A binder at this site must cover a chemically mixed surface, where nonpolar side chains lie beside charged groups and polar backbone. Burying the former is favorable, whereas burying the latter carries a cost unless new partners replace the displaced water. The target is 2'-deoxynucleoside 5'-phosphate N-hydrolase 1, and the binder is a nanobody with three variable loops, CDR1 to CDR3. All structures and binding effects here are computed, not measured.

Target sequence: MKMIYMNIYIAHSTEFDYKKELYDLIRQSGFNLEHKFILPHENSDEKFSSKEFFKNGCDLVIAEISYASTGMGIELGWANMFDIPIVCIYKKGSVLSRSLEEVCGEMIEYDNDIENVINKLLVNF

Starting nanobody: QVQLQESGGGLVQAGGSLRLSCAASGNLSNSLFTGWYRQAPGKEREFVASIFSQGRTEYADSVKGRFTISRDNAKNTVYLQMNSLKPEDTAVYYCAVVQLVNSRYAFFVRYWGQGTQVTVSS

Predicted complex (target, then binder):
């Protein structure tokens, strides 16, 4: 689908190299010009208020859930309660909290190519 | 499953107004947006306007400032107010809902209504 611009929040644990594996990938992709991506730890000097953003402007959450995170879990609970659609992606072999099934509108396993799964998600808009 | 029914189309003179309605029924959980699209004879279906789950809206450049999308959550109905209509707005107008799908076959599903004809005479 063409011409649909979304405000997309990227939820994730800090227990992996998310700047390289998520942020750089997104910022260097063609999708960076087609959507507004909110990368909550991109500016280390700022505390991002995800709860307030979820109240007022978030269209979609994409959550990398391979690694446990209390902070991410709280954020996904908020997004779910505000009826924001949540797509959860995870590495093959990850041990996932079962409570995530209640907040993820979709759960997508990926092997080695996170770019491929994000591309498939965003091309369908 | 989601069912969509458009209404409000018709014949109108250039400069006139129409309001389209899209009534939705069924399971609307995990909807990303409801949108209006249009298809003129011999042309591809094109985006017109969308409203997201949180109420944010987007418009095609060709209709911005003239068309307004809105939603009545109590009635599960999305509206398209079309003002300052031009002959170029003549088309079948479709509403669509895009939802997340918990399925191994697809990430998203799009449901379409049957369409409503809008004809703008010069």
């Amino acid at each position: 689908m063409k011409m649909i611009y979304m405000n997309i929040y990227i939820a994730h644990s800090t227990e992996f190299d998310y700047k390289k594996e998520l942020y750089d990938l997104i910022r260097q992709s063609g999708f960076n010009l087609e959507h507004k991506f909110i990368l909550p730890h991109e500016n280390s000097d700022e505390k991002f208020s995800s709860k307030e953003f979820f109240k007022n402007g978030c269209d979609l959450v994409i959550a990398e859930i391979s690694y446990a995170s209390t902070g991410m879990g709280i954020e996904l609970g908020w997004a779910n309660m505000f009826d924001i659609p949540i797509v959860c992606i995870y590495k093959k072999g990850s041990v996932l909290s079962r409570s995530l099934e209640e907040v993820c509108g979709e759960m997508i396993e990926y092997d080695n190519d996170i770019e491929n799964v994000i591309n498939k998600l965003l091309v369908n808009f | 499953q989601v069912q969509l029914q458009e209404s409000g189309g018709g014949l109108v003179q250039a400069g006139g107004s129409l309001r389209l309605s899209c009534a939705a029924s069924g399971n609307l959980s995990n909807s990303l947006f409801t949108g209006w699209y249009r298809q003129a004879p011999g042309k591809e279906r094109e985006f017109v306007a969308s409203i997201f789950s949180q109420g944010r809206t987007e418009y095609a450049d060709s209709v911005k400032g003239r068309f307004t999308i809105s939603r009545d959550n109590a009635k599960n109905t999305v509206y398209l107010q079309m003002n300052s209509l031009k002959p170029e707005d003549t088309a079948v107008y479709y509403c669509a809902v895009v939802q997340l799908v918990n399925s191994r076959y697809a990430f998203f599903v799009r449901y379409w209504g049957q369409g409503t004809q809008v004809t703008v005479s010069s």

Numbering runs sequentially along each chain and follows no antibody scheme. Substitutions are always in the nanobody, and target residues are identified as such. Each step is made on, and compared with, the working design, which is the best one up to that point.

## Step 1: position 32

With methionine in place of Leu32 in CDR1, predicted affinity falls. Leucine rests against target Pro85 and Phe125. Methionine keeps both and also reaches target Leu60, while Arg110 of the nanobody loses a hydrogen bond to the backbone of target Asn124. The more flexible side chain may cost more to immobilize than its added reach repays. Leucine stays.

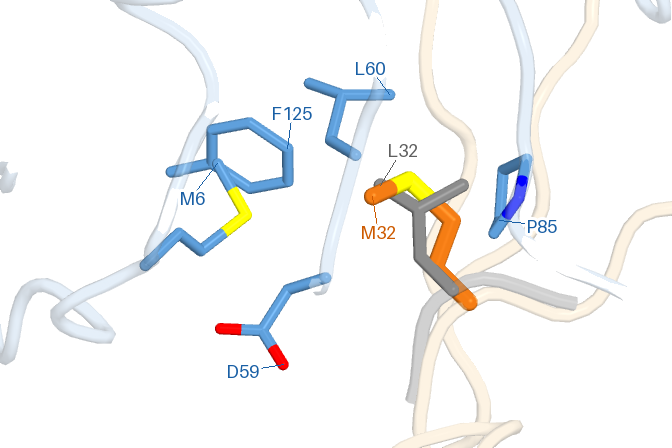
Methionine (new, orange) in place of Leu32 (old, gray), with target residues in blue, including Leu60, Pro85 and Phe125. In every panel, a dashed line is a polar contact in that particular model; some don't hold up in repeat predictions, and the text doesn't count them.

## Step 2: positions 53 and 56

Tryptophan in place of Ser53 and lysine in place of Arg56, both in CDR2, are predicted to impair binding severely. Serine only grazes target Asp83, Ile84 and Pro85, whereas arginine forms a salt bridge with target Asp59 and a hydrogen bond to the backbone of target Tyr5. The variant cannot be placed reliably on the target. Crowding by tryptophan or loss of arginine's hydrogen-bonding geometry could be responsible, and neither substitution is kept.

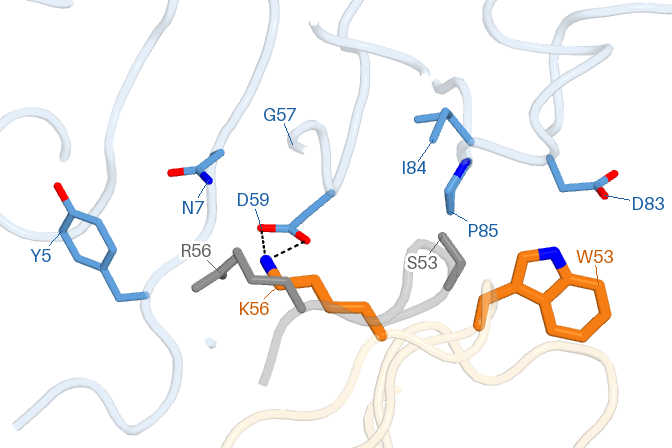
Tryptophan in place of Ser53 and lysine in place of Arg56, with target Tyr5, Asp59, Asp83 and Pro85.

## Step 3: position 105

Aspartate in place of Tyr105 in CDR3 leaves predicted affinity about the same. Neither side chain makes lasting contact with the target, which probably explains why so large a chemical change is tolerated. The hydrogen bond from nanobody Arg110 disappears here too, without evident cost. Tyrosine is retained.

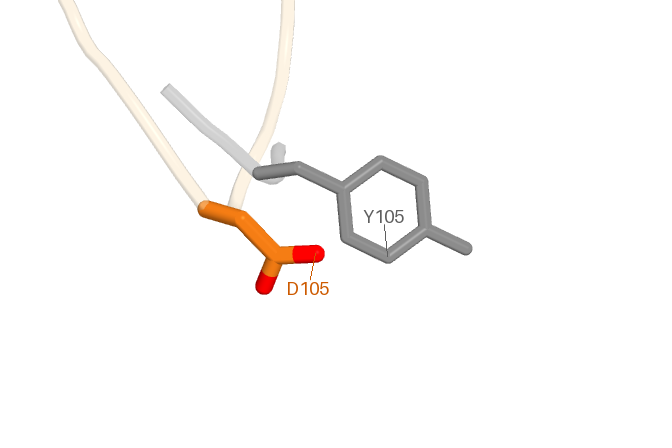
Aspartate in place of Tyr105, with no target residue near enough to show.

## Step 4: positions 31 and 107

Isoleucine in place of Ser31 in CDR1, together with tyrosine in place of Phe107 in CDR3, ranks better. Position 31 only brushes target Pro85, before and after. Tyrosine preserves the ring's packing against target Ile108, Lys120 and Leu121 but leaves target Glu106, which nanobody Leu100 now touches. Nanobody Gln54 and Phe108 also gain packing, on target Cys58 and Leu60 respectively. The benefit may reflect a small resettling of the interface and cannot be assigned to either substitution. Both enter the working design.

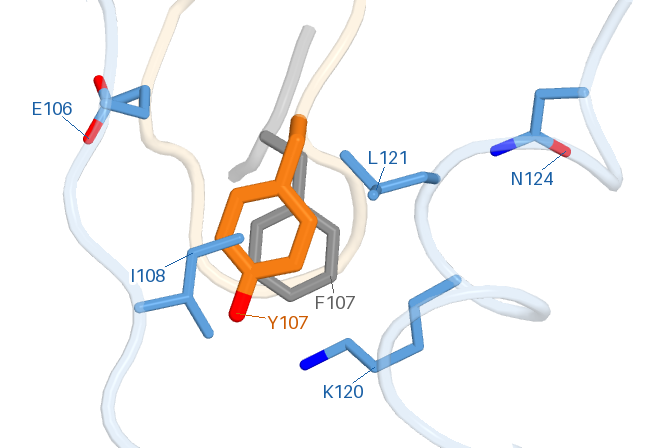
Tyrosine in place of Phe107, with target Glu106, Ile108, Lys120 and Leu121.

## Step 5: positions 100 and 102

A variant with phenylalanine in place of Leu100 and glycine in place of Asn102, both in CDR3, is less likely to bind, by the model. Phenylalanine retains leucine's contacts with target Val87 and Glu106 but loses target Gly105. Glycine keeps a backbone hydrogen bond to target Glu106 while giving up asparagine's packing there. A poorly fitting ring or a looser loop could account for the decline, and the pair is discarded.

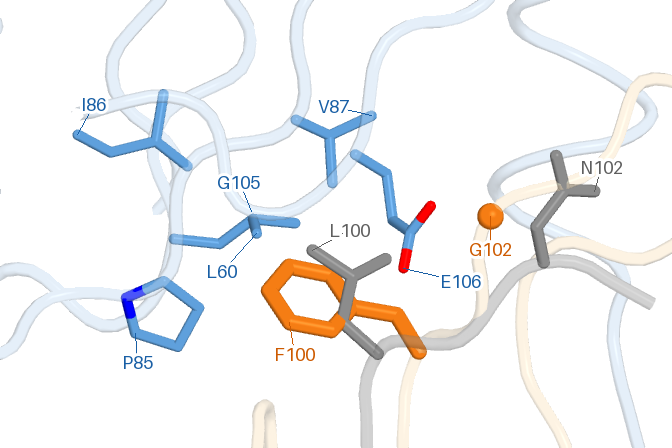
Phenylalanine in place of Leu100 and glycine in place of Asn102, with target Val87, Gly105 and Glu106.

## Step 6: positions 54 and 107

Isoleucine in place of Gln54 in CDR2 and glutamine in place of Tyr107 in CDR3 together rank worse. Isoleucine still meets target Ile84 but exchanges target Gly57 and Cys58 for Asn56, and its side chain cannot form hydrogen bonds. Glutamine at 107 holds none of the ring's contacts with target Ile108, Lys120 and Leu121. That lost packing is a plausible cause, though it is not isolated. Neither substitution is adopted.

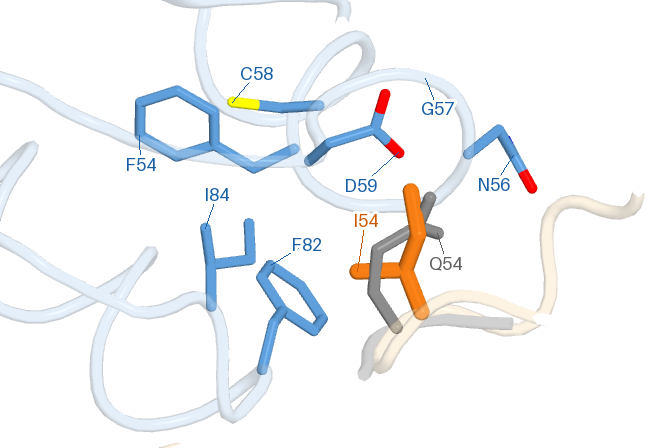
Isoleucine in place of Gln54, with target Asn56, Gly57, Cys58 and Ile84.

## Step 7: positions 100 and 107

With phenylalanine in place of Leu100 and lysine in place of Tyr107, predicted affinity falls sharply. Lysine abandons the tyrosine's partners and merely skims target Asn124. Phenylalanine reaches the vacated target Ile108 and Leu121, evidently without compensating. A positive charge may be poorly suited beside these nonpolar residues and target Lys120, although both CDR3 substitutions could contribute. The working design is unchanged.

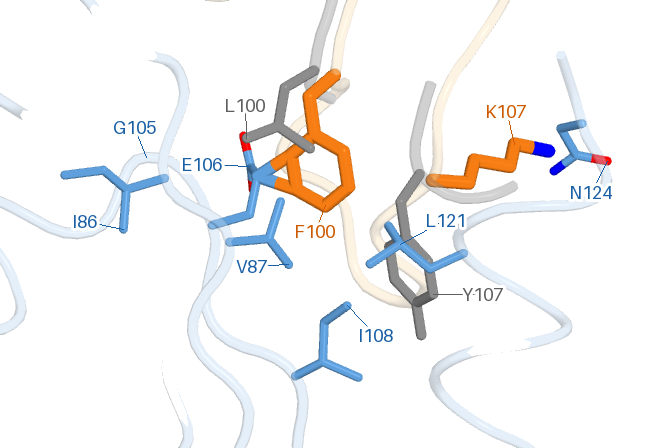
Phenylalanine in place of Leu100 and lysine in place of Tyr107, with target Val87, Ile108, Leu121 and Asn124.

## Step 8: position 105

Alanine in place of Tyr105 ranks about the same. Tyrosine now has a marginal contact with target Lys120, and alanine has no persistent partner. As with aspartate, removing this CDR3 ring seems to cost little, but nothing is gained and tyrosine stays.

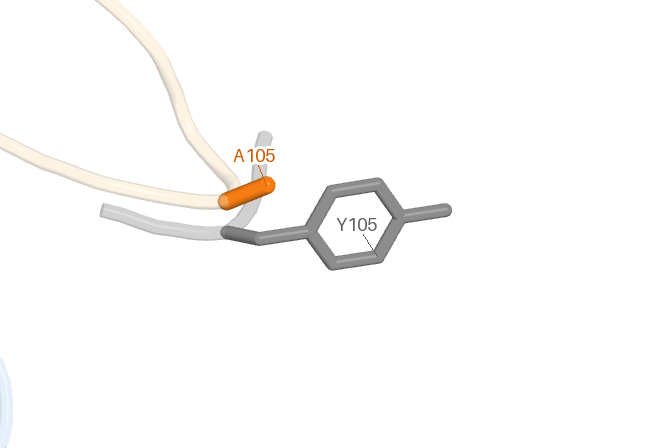
Alanine in place of Tyr105, with no target residue within drawing range.

## Step 9: position 52

Glycine in place of Phe52 in CDR2 is predicted to impair binding. The ring lies against target Ile4, Met6 and Asp59, and glycine retains only a faint contact with the last. Nanobody Ser53 also loses a hydrogen bond to the backbone of target Asp83. New contacts elsewhere apparently do not make up for the uncovered nonpolar surface, and phenylalanine is kept.

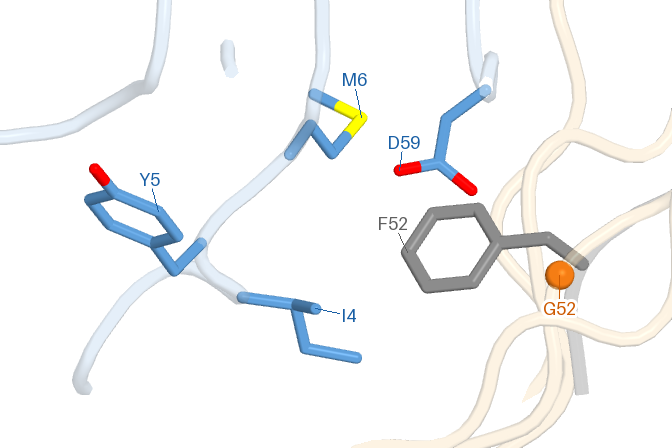
Glycine in place of Phe52, with target Ile4, Tyr5, Met6 and Asp59.

## Step 10: position 58

With glutamine in place of Glu58 in CDR2, predicted affinity rises. Glutamate scarcely reaches target Ile4 and Tyr5. Glutamine packs against both and forms hydrogen bonds to the backbone of target Met3 and Tyr5. The two side chains are similar in size, so the likely advantage is chemical: an amide can donate to backbone carbonyls, which a carboxylate cannot, and is easier to remove from water. Gln58 is carried forward.

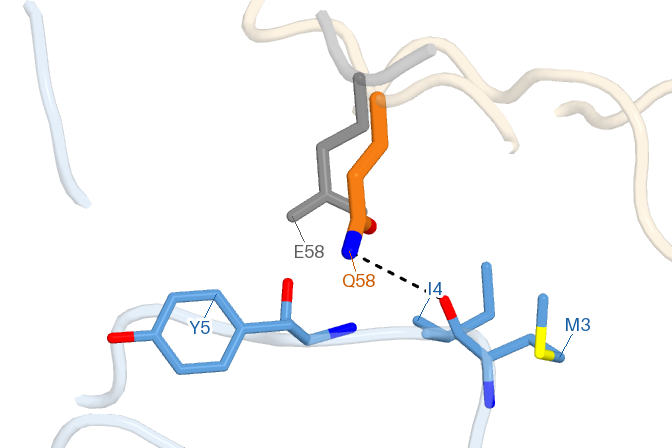
Glutamine in place of Glu58, with target Met3, Ile4 and Tyr5.

## Step 11: positions 52 and 102

Tryptophan in place of Phe52 in CDR2 and arginine in place of Asn102 in CDR3 are predicted to improve binding. The larger ring keeps target Ile4, Met6 and Asp59 and extends to target Tyr5 and Phe125. Whereas asparagine lies against target Glu106, arginine forms hydrogen bonds to the backbone of target Ile86, Val103 and Cys104, a role suited to its long reach and multiple donors. Nanobody Gln58 loses its hydrogen bond to target Tyr5. Either substitution could supply the net gain, and both join the working design.

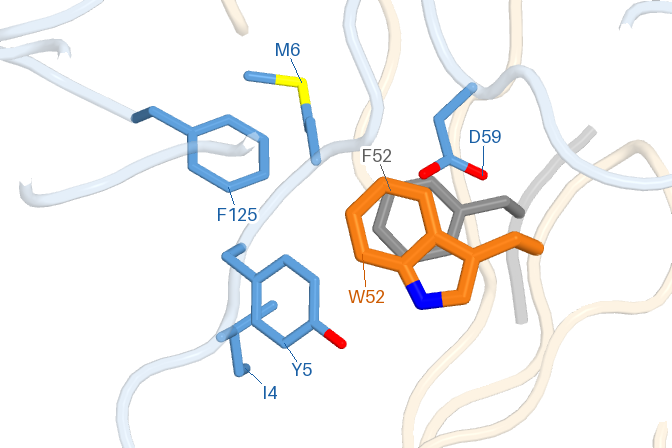
Tryptophan in place of Phe52, with target Ile4, Tyr5, Met6, Asp59 and Phe125.

## Step 12: positions 33 and 100

Proline in place of Phe33 in CDR1, combined with tryptophan in place of Leu100 in CDR3, ranks far worse. In the working design, phenylalanine covers target Ile4 and Phe125, and leucine covers target Pro85 and Val87. No dependable binding geometry emerges for the variant. Proline removes an aromatic surface and constrains the backbone, while tryptophan may be too bulky. Both are set aside.

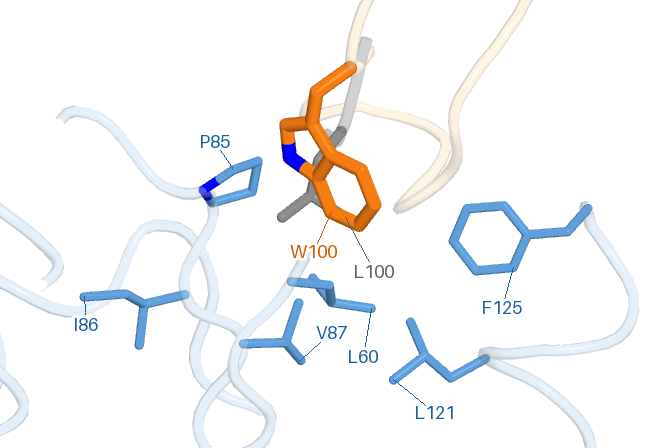
Tryptophan in place of Leu100, with target Leu60, Pro85, Val87 and Leu121.

## Step 13: positions 103 and 105

Aspartate in place of Ser103 and leucine in place of Tyr105, both in CDR3, make little difference to predicted affinity. Both original residues lie at the fringe, near target Ile108, and leucine only brushes target Asn124. Aspartate gains a backbone hydrogen bond to target Glu106 as nanobody Arg104 loses its own, and nanobody Arg102 shifts from target Ile86 toward Gly105. The loop appears to trade comparable contacts, and the pair is not adopted.

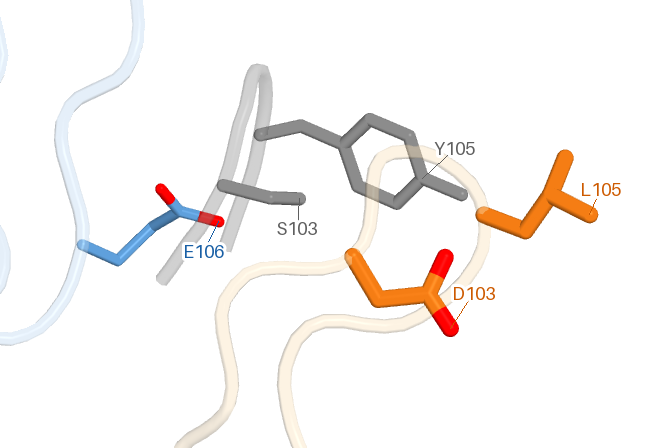
Aspartate in place of Ser103 and leucine in place of Tyr105, with target Glu106 and the old binder overlaid on the new pose.

## Step 14: position 110

With proline in place of Arg110 in CDR3, the design is about as likely to bind, by the model. Arginine by now has only slight contact with target Phe125, and proline has no stable partner. Elsewhere the loop loses hydrogen bonds to target Ile86 and Glu106 but gains packing on target Gly105 and Glu106, changes that may offset each other. Arginine remains.

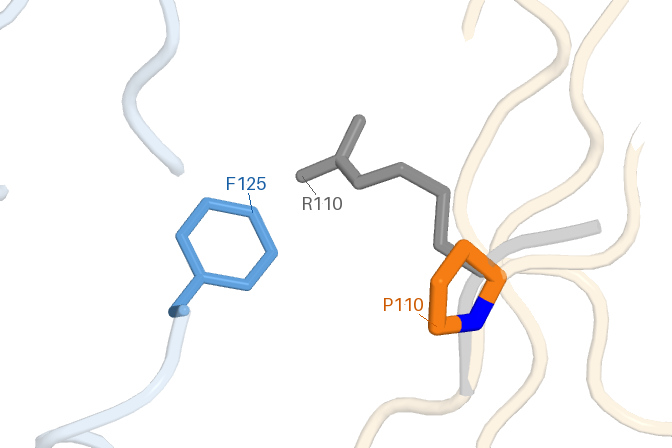
Proline in place of Arg110, with target Phe125.

## Step 15: position 100

Predicted affinity falls steeply with valine in place of Leu100 in CDR3. Leucine spans target Pro85 and Val87, whereas the shorter valine reaches only Pro85. Nanobody Arg102 also loses its hydrogen bonds to target Ile86 and Cys104. This single substitution suggests that leucine both fills a nonpolar space and positions the neighboring loop. The larger residues tried here also rank worse, though always alongside another substitution. Leucine is retained.

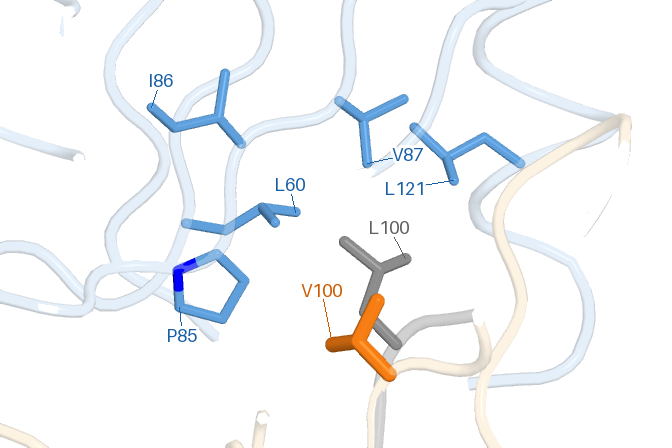
Valine in place of Leu100, with target Pro85, Ile86 and Val87.

## Step 16: positions 30 and 104

Valine in place of Asn30 in CDR1 and methionine in place of Arg104 in CDR3 rank worse. Valine turns a glancing contact with target Pro85 into closer packing, but nanobody Leu100 loses that same residue. Methionine fails to maintain arginine's backbone hydrogen bond to target Glu106. Removing a positive charge near this glutamate may also matter, although the two substitutions are not separated. Neither is kept.

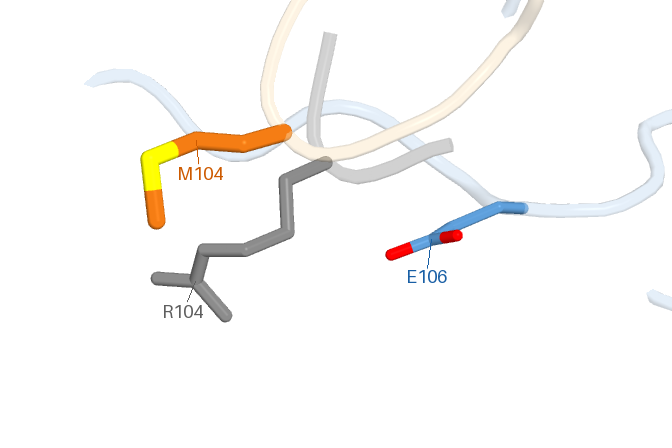
Methionine in place of Arg104, with target Glu106.

## Step 17: positions 33 and 103

Glutamine in place of both Phe33 in CDR1 and Ser103 in CDR3 makes the design much less likely to bind, by the model. Gln33 loses target Phe125 and hardly meets target Ile4, while position 103 remains peripheral to target Glu106. Packing also lapses between nanobody Leu32 and target Met6, and between nanobody Leu100 and target Pro85. Since position 103 tolerates aspartate in step 13, loss of the ring is the likelier cause, though this is an inference. The pair is discarded.

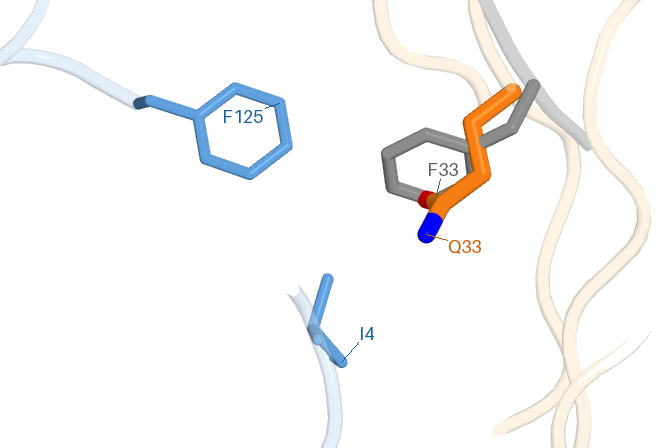
Glutamine in place of Phe33, with target Ile4 and Phe125.

## The final design and the site's preferences

The best design overall is that of step 11, which carries Ile31, Trp52, Gln58, Arg102 and Tyr107. It ranks far better than the starting nanobody, and its interface is predicted with confidence.

Final nanobody: QVQLQESGGGLVQAGGSLRLSCAASGNLSNILFTGWYRQAPGKEREFVASIWSQGRTQYADSVKGRFTISRDNAKNTVYLQMNSLKPEDTAVYYCAVVQLVRSRYAYFVRYWGQGTQVTVSS

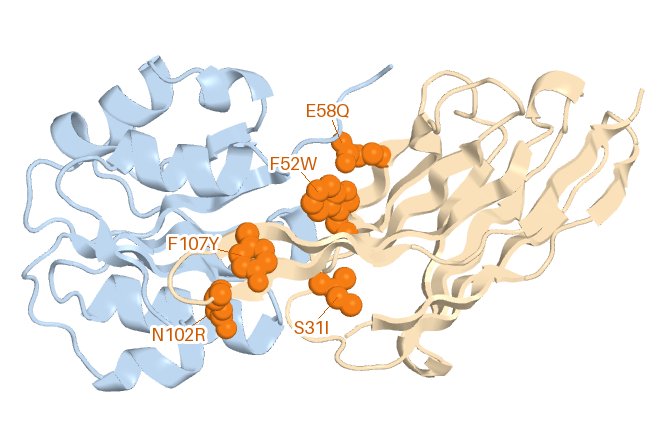
The final complex, with the target in pale blue, the nanobody in pale orange and side chains that differ from the start as orange spheres.

The predictions favor close nonpolar coverage of target Ile4, Met6, Pro85, Val87, Leu121 and Phe125. On the nanobody, this means aromatic rings at 33 and 52 and leucines at 32 and 100, supported by Phe108 and the framework residues Tyr37 and Phe47, which are never varied. An aromatic residue also appears preferable at 107, although Tyr107 is not among the main contacts of the final model.

Around this core, the predictions favor hydrogen-bond donors facing the target's backbone. Nanobody Gln54 meets target Phe82, Arg56 meets target Tyr5 and pairs with Asp59, and Arg102 meets target Ile86, Val103 and Cys104. The backbone of Arg104 bonds to target Glu106. Evidence for these positions comes from paired substitutions, whereas the preference for a neutral amide over an acid at 58 is shown directly.

Positions 105 and 110, and probably 103, tolerate the changes tried. The predictions argue against shortening Leu100, lengthening Leu32 to methionine or removing the ring at 52 and, less directly, against bulky residues at 53 or 100 and nonaromatic residues at 33 or 107.